# Mutating a minibinder against a Naiadarchaeales four-helix bundle

The target is a four-helix bundle protein, or possibly one domain of it, from unclassified Candidatus Naiadarchaeales.

Target sequence: MQDYKNLEVYNEAKKLALEIYRITLNFPREEIFGIVQQLRRAALSVGANIAEGSGRKSNSDFLRFLHNSMGSLKEIEHFLVISSELNYLKQIEFMSLHNRLEKVSKMLNSFMQKVAAATNH

Starting binder sequence: SAEDDVDLGVLYEQFLDVARGRSRGLGLTDEDADELREIFARAVERRARRSGSAATDEKARKVLALIRGLPPYPTEEELEESDEASLAALR

Modelled complex:
């Protein structure tokens, strides 16, 4: 399981990140170095931590990076909620992004359990 | 129009920020970087079509060439040159 490009969770994290880039192009210019920057950084970090962790020698190291990916998913959720409350996102856009975020979170959790099981033997 | 020109400049600045981040270890894969390049390119094209102006069309073509011509891991000098070229393209 070292080729991260074949991991379903990685590809779903990538799709989430690219969608965040698309939707944040419509945010106010004032947010370029605020919410836009934070959302895009957190979104890219999900996949980046999966990719970097997959290159580590041990599954324990891999799990540390996967925990970082989970943390980034929580940051994305926070900023999506804020963006919705500030009316930067229509409700339909927020629901769509949140559903995709939840999908990635469930997939990452399942994958982390698989990696943890491999660590324990 | 002036608003469309500002929009093109903002889009290019956002694209440069992605390129700058990659050079500093943002962790974006080559495939993701290519897809992001195309997202910004399509946004530039939409802004040009929305304006319907030949002048904005020409500026958009210049910005598109800069987006597509920037190396995947540009040096700070290449980023500076590209930023200066975008300002010249937009006046």
């Amino acid at each position: 399981m070292q080729d991260y490009k074949n991991l379903e969770v990685y590809n779903e994290a990538k799709k989430l990140a690219l969608e965040i880039y698309r939707i944040t192009l419509n945010f106010p210019r004032e947010e370029i170095f605020g919410i836009v920057q934070q959302l895009r950084r957190a979104a890219l970090s999900v996949g980046a931590n999966i990719a970097e962790g997959s290159g580590r020698k041990s599954n324990s190291d891999f799990l540390r990076f996967l925990h970082n990916s989970m943390g980034s998913l929580k940051e994305i959720e926070h900023f999506l909620v804020i963006s919705s409350e500030l009316n930067y996102l229509k409700q339909i856009e927020f629901m769509s992004l949140h559903n995709r975020l939840e999908k990635v979170s469930k997939m990452l959790n399942s994958f982390m359990q698989k990696v943890a099981a491999a660590t324990n033997h | 129009s002036a608003e469309d020109d500002v929009d093109l400049g903002v889009l290019y600045e956002q694209f440069l920020d992605v390129a700058r981040g990659r050079s500093r270890g943002l962790g974006l894969t080559d495939e993701d970087a290519d897809e992001l390049r195309e997202i910004f390119a399509r946004a530039v094209e939409r802004r040009a079509r929305r304006s319907g102006s030949a002048a904005t069309d020409e500026k958009a073509r210049k910005v598109l060439a800069l987006i597509r011509g920037l190396p995947p891991y540009p040096t700070e000098e290449e980023l500076e040159e590209s930023d200066e070229a975008s300002l010249a393209a937009l006046r």

Nothing here has been tested at the bench: all structures and effects on binding are computed.

## Design 1: E3D, L36H, R47L

The model estimates that E3D, L36H and R47L together diminish binding, and it cannot place this binder reliably. Binder E3 and R47 only graze the target, but L36, on helix 2, rests against target L18 and Y21. A polar histidine on that greasy patch is my main suspect, though three simultaneous mutations leave the cause open. The starting binder remains the template.

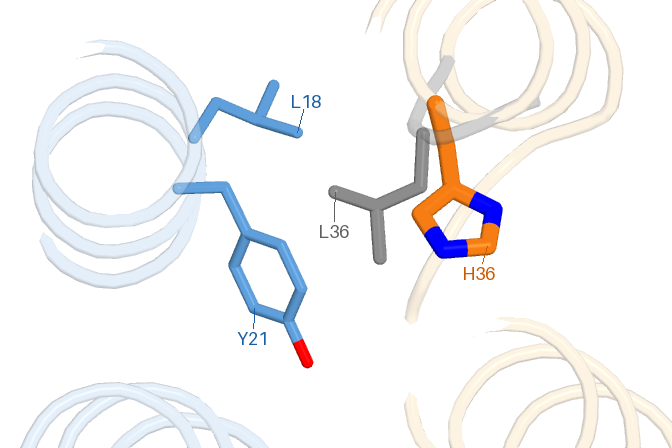
L36H beside target L18 and Y21, with the old side chain gray, the new one orange and target residues blue. The close-ups each come from a single predicted structure, whose polar contacts are dashed; the text counts only contacts that most of the models share.

## Design 2: F40Y

Following F40Y, the binder is predicted to bind more weakly, with no dependable pose. Binder F40, on helix 2, lies against target Y21 and L25. Tyrosine adds only a hydroxyl, which may find neither room nor a hydrogen-bond partner there. F40 stays.

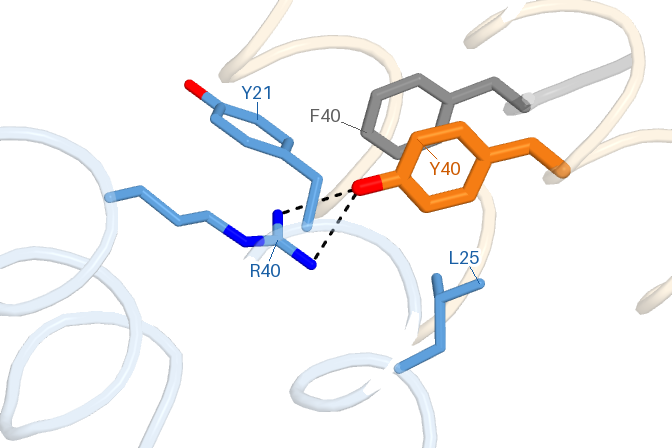
F40Y with target Y21, L25 and R40.

## Design 3: V10L, S23R

My reading of the prediction is that V10L and S23R strengthen binding. On helix 1, leucine keeps valine's contacts with target R29 and I32, and binder Q14 now touches I32 too. Loop position 23 makes no consistent contact either way. The longer leucine may fill the interface better, but it is not tested alone. Both mutations enter the template.

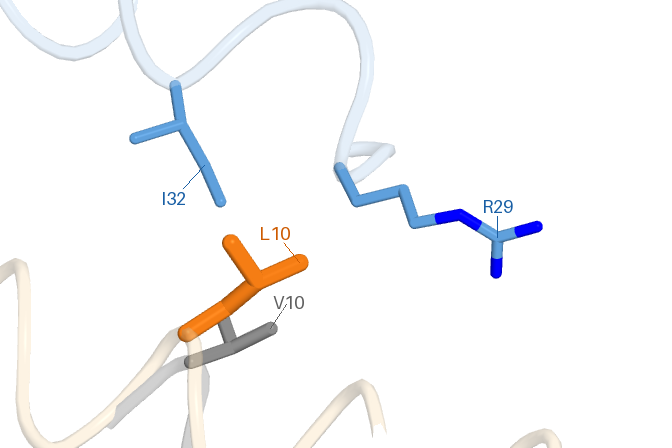
V10L with target R29 and I32.

## Design 4: A43M

A43M likely makes a much looser binder than the template, going by the model, which finds no convincing pose. Binder A43, on helix 2, just brushes target L25. A light contact need not mean spare room, and methionine probably crowds this spot. Alanine stays.

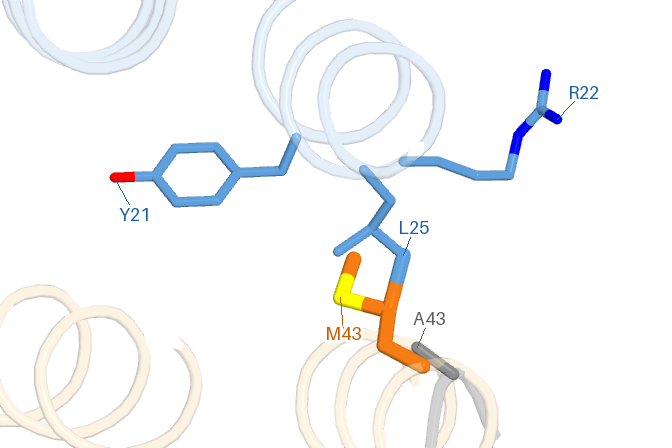
A43M with target Y21, R22 and L25.

## Design 5: E13A, I67M

The predicted outcome of E13A and I67M is better engagement of the target. Neither position, on binder helices 1 and 3 respectively, holds a lasting target contact before or after, so the contacts don't explain the gain. Both are carried forward.

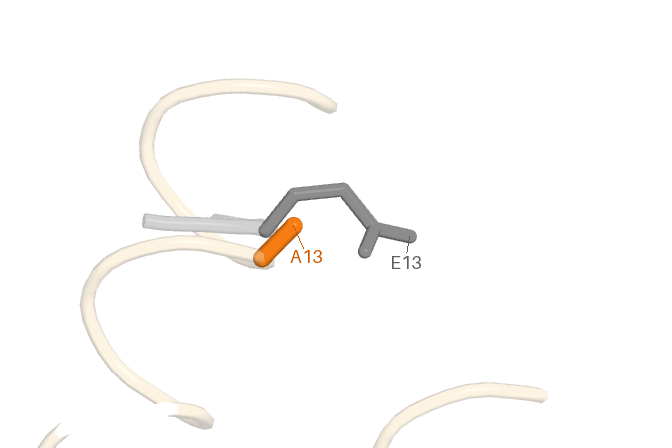
E13A, with no target residue near enough to draw.

## Design 6: L11S

The model estimates that L11S sharply diminishes binding, leaving the pose uncertain. Binder L11, on helix 1, has only a glancing contact with target L25. A small polar serine may leave a hole at the edge of the hydrophobic patch or loosen the binder's own packing. The template keeps L11.

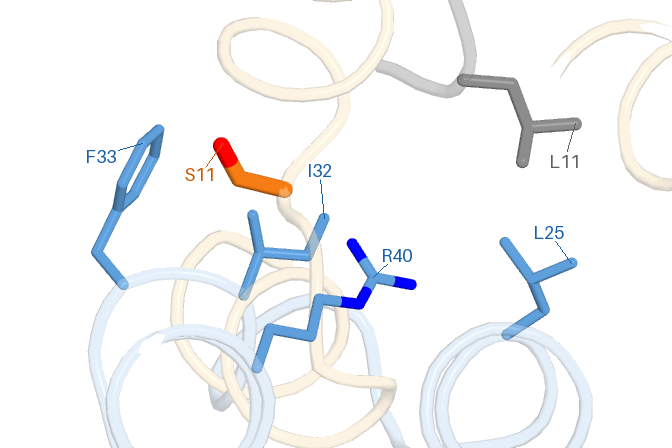
L11S overlaid on the template's pose, with target L25, I32, F33 and R40.

## Design 7: V6E, L28M

With V6E and L28M, the binder is expected to bind more weakly. On helix 1, position 6 goes from grazing target R29 to forming a salt bridge with it, while loop residue M28 sits on target L44 as leucine did. The contacts give no clear reason for the loss, but an extra salt bridge evidently doesn't guarantee a better prediction. Neither mutation is kept.

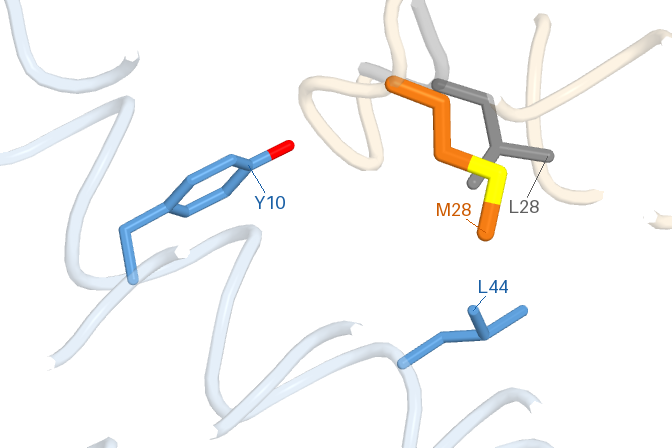
L28M with target Y10 and L44.

## Design 8: V6E, V18P

My take from the modelling is that V6E and V18P weaken binding greatly, with no trustworthy pose. In the template, binder V6 skims target R29, and V18, on helix 1, leans on target Y21. Proline lacks a backbone NH and can disturb a helix, but V6E has already appeared in a losing pair, so I can't assign the blame. The template stands.

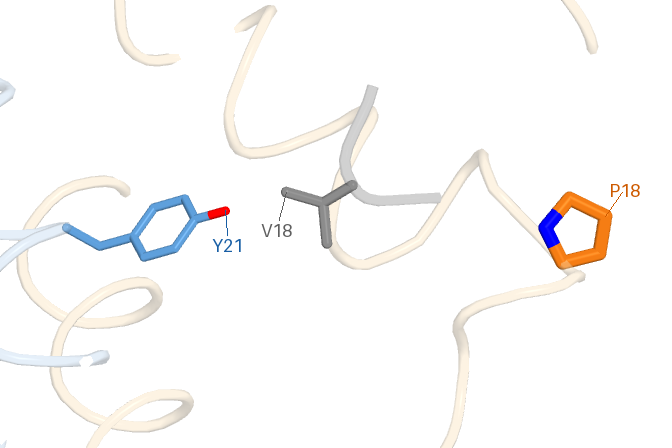
V18P overlaid on the template's pose, with target Y21.

## Design 9: V18P, L28M, R61E

V18P, L28M and R61E are predicted to make a far looser binder, one the model cannot position with confidence. Binder V18 and L28 normally contact target Y21 and L44, while R61, on helix 3, has no regular target partner. Altering two hydrophobic contacts at once may be too much, although the charge reversal could also matter. All three are dropped.

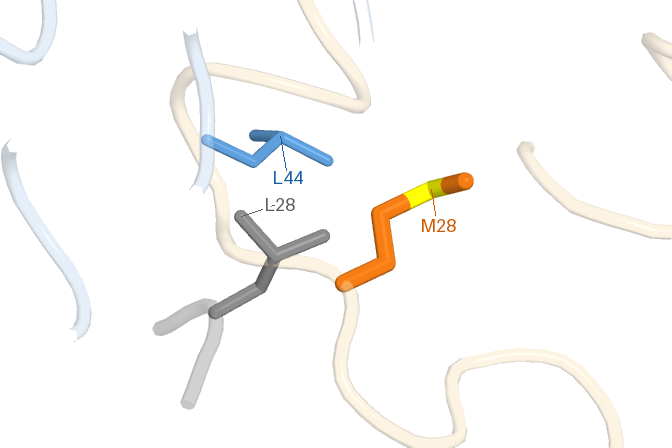
L28M overlaid on the template's pose, with target L44.

## Design 10: F40Y

The computed outcome of F40Y on the current template is a large loss, again without a reliable pose. The same single mutation has now hurt in two backgrounds, which suggests that target Y21 and L25 favor a purely nonpolar ring at binder position 40. F40 stays.

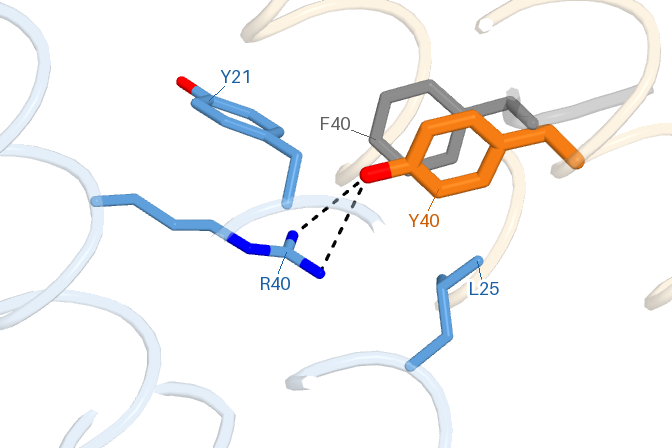
F40Y on the current template, with target Y21, L25 and R40.

## Design 11: A19L, R42E, Y73F

The model estimates that A19L, R42E and Y73F boost binding. Binder R42, on helix 2, has no stable contact in the template and began close to the like charge of target R22. Glutamate now forms a salt bridge with that arginine. Binder positions 19 and 73 make no persistent contact, and binder T29 loses touch with target K5. The charge swap is a plausible explanation, but it isn't isolated. All three join the template.

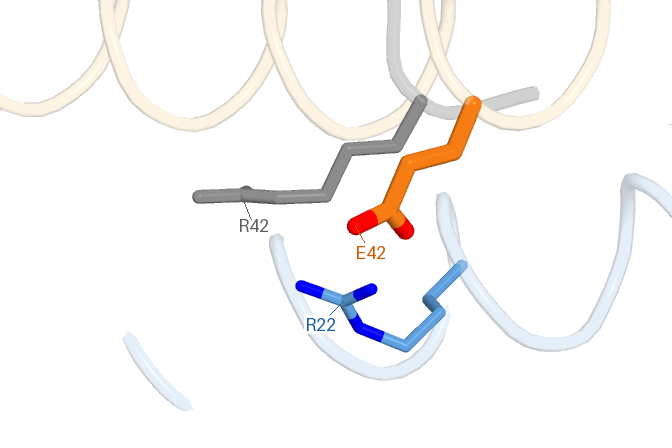
R42E with target R22.

## Design 12: Q14Y, L26F, L36Y

After Q14Y, L26F and L36Y, the binder is predicted to bind much more weakly, and its pose is unresolved. In the template, binder Q14 hydrogen-bonds to target R40 and touches I32, binder L26 meets target L44, and binder L36 covers target L18 and Y21. Three new rings could overfill these sites, and the glutamine's hydrogen bond may go too. None is kept.

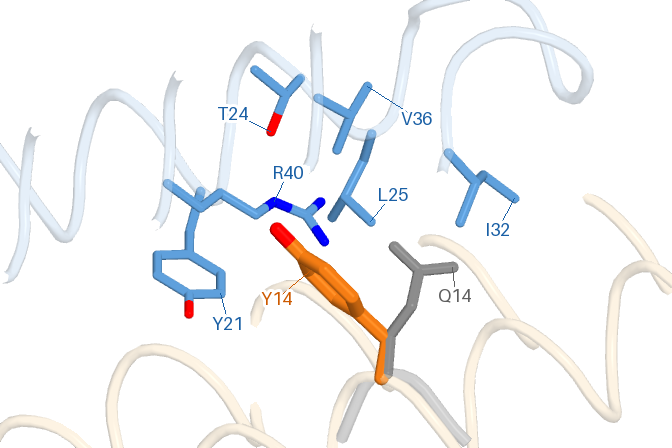
Q14Y overlaid on the template's pose, with target Y21, T24, L25, I32, V36 and R40.

## Design 13: V18P, R47V

Going by the prediction, I'd say V18P and R47V strengthen binding. Proline keeps the contact with target Y21, while binder position 47, on helix 2, gives up a faint one with target L25. Binder E35 gains contact with target L18, and binder L26 leaves target L44, hinting at a small shift in fit. So proline can be accommodated here, and designs 8 and 9 may reflect its companion mutations or the older template. Both mutations are adopted.

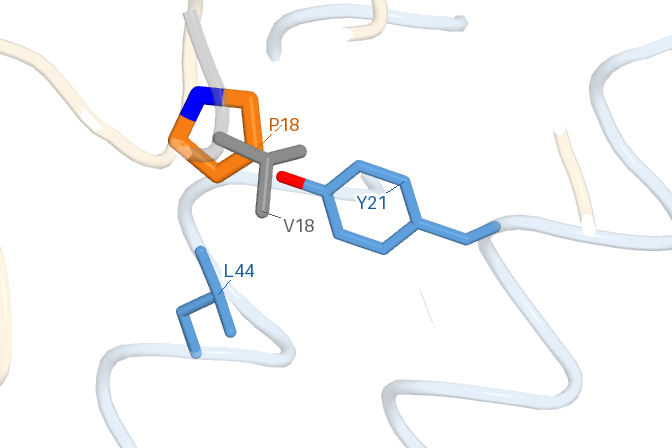
V18P with target Y21 and L44.

## Design 14: L10E, E42Y

L10E and E42Y likely make a much looser binder, according to the model. Binder E10 still lies against target R29 and I32, but shows no salt bridge. Binder E42 only skims target R22 in this template, and tyrosine finds no steady partner. Placing a charge against I32 is probably costly, and losing the acid near R22 may add to that. The template is unchanged.

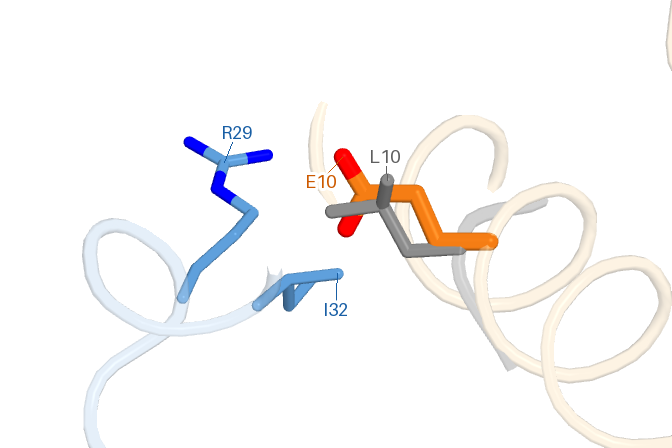
L10E with target R29 and I32.

## Design 15: P18I, R23L

The modelled outcome of P18I and R23L is a steep loss, with no credible pose. Binder P18 rests on target Y21, whereas R23 has no consistent contact. Isoleucine may fit less well than the compact proline, or the loop may suffer from losing its charge. Both are discarded.

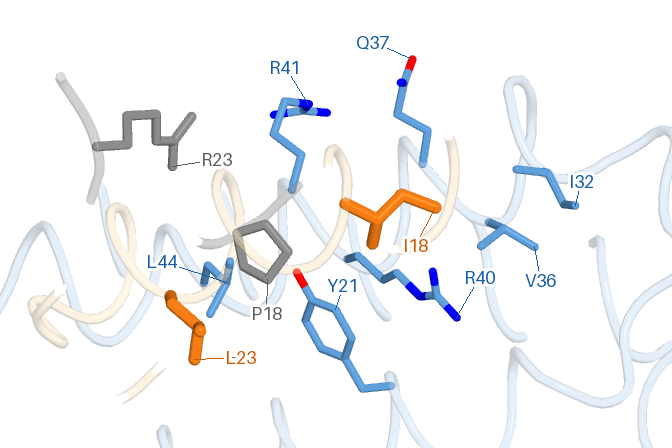
P18I and R23L overlaid on the template's pose, with target Y21, I32, V36, Q37, R40, R41 and L44.

## Design 16: P18V, I39R

The model estimates that P18V and I39R greatly diminish binding, and it cannot settle on a pose. P18V restores a residue that earlier templates held against target Y21. Binder I39, on helix 2, lies along target R22, so arginine would bring two positive charges together. I suspect I39R more, though the reversion could contribute. Neither is retained.

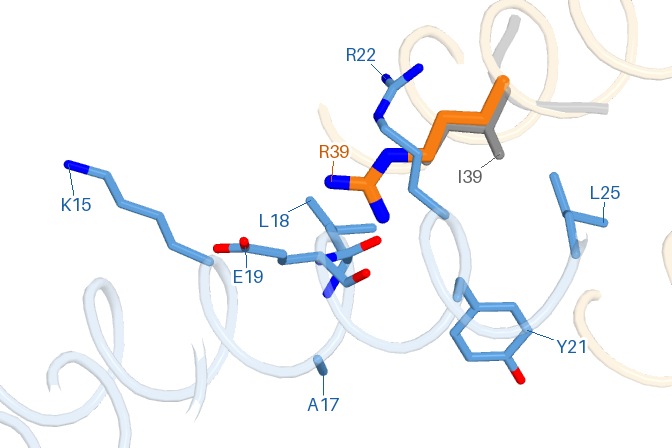
I39R overlaid on the template's pose, with target K15, A17, L18, E19, Y21, R22 and L25.

## Design 17: D32Y

Following D32Y, the binder is predicted to bind more strongly. On helix 2, aspartate touches target K14 and forms a salt bridge with it. Tyrosine keeps the packing and also reaches target L18 and L44, while binder E35 takes over the salt bridge. Binder R23 now pairs with target E52, and binder L26 touches E52 too, though binder P18 loses target Y21. The ring probably helps by covering more nonpolar surface while a neighbor satisfies the lysine. D32Y is kept.

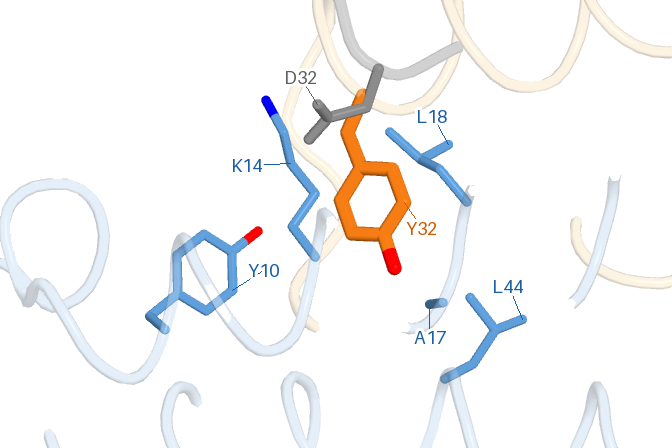
D32Y with target Y10, K14, A17, L18 and L44.

## What this target wants from a binder

Design 17 is the best overall, with a confidently modelled interface and far better predicted binding than the start. It carries V10L, E13A, V18P, A19L, S23R, D32Y, R42E, R47V, I67M and Y73F.

Final binder sequence: SAEDDVDLGLLYAQFLDPLRGRRRGLGLTDEYADELREIFAEAVERVARRSGSAATDEKARKVLALMRGLPPFPTEEELEESDEASLAALR

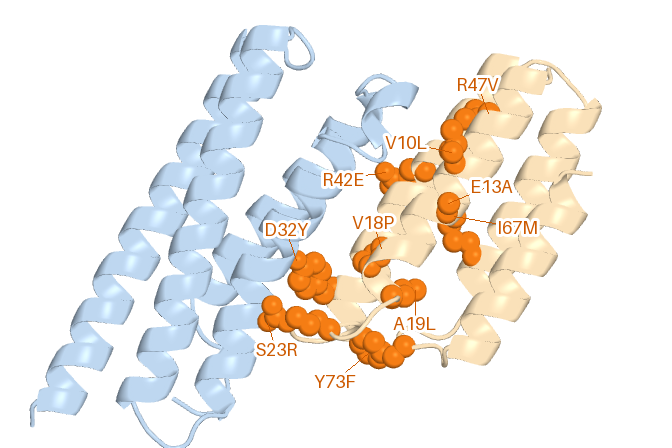
The final complex, with the target pale blue, the binder pale orange and side chains that differ from the start as orange spheres.

The predictions favor a hydrophobic face on binder helix 2. Its L36, I39 and F40 cover target L18, Y21, R22 and L25, and an aromatic residue at 32 extends that face to target K14 and L44. On helix 1, they favor leucine at 10 against target R29 and I32, leucine at 11, and a glutamine at 14 that hydrogen-bonds to target R40. In the loop, binder L26 meets target A48 and E52, T29 meets target K5, and the G27 backbone hydrogen-bonds to target Y10.

Complementary charges surround this core: binder D7 with target R29, binder E35 with target K14, and binder R23 with target E52. Glutamate at binder 42 suits target R22, although that salt bridge does not persist.

The clearest things to avoid, judging by single-mutation predictions, are a hydroxyl on the ring at binder 40, a long side chain at 43 and a small polar one at 11. Combined mutations argue more tentatively against a charge at 10, arginine at 39, histidine or tyrosine at 36, and added rings at 14 and 26.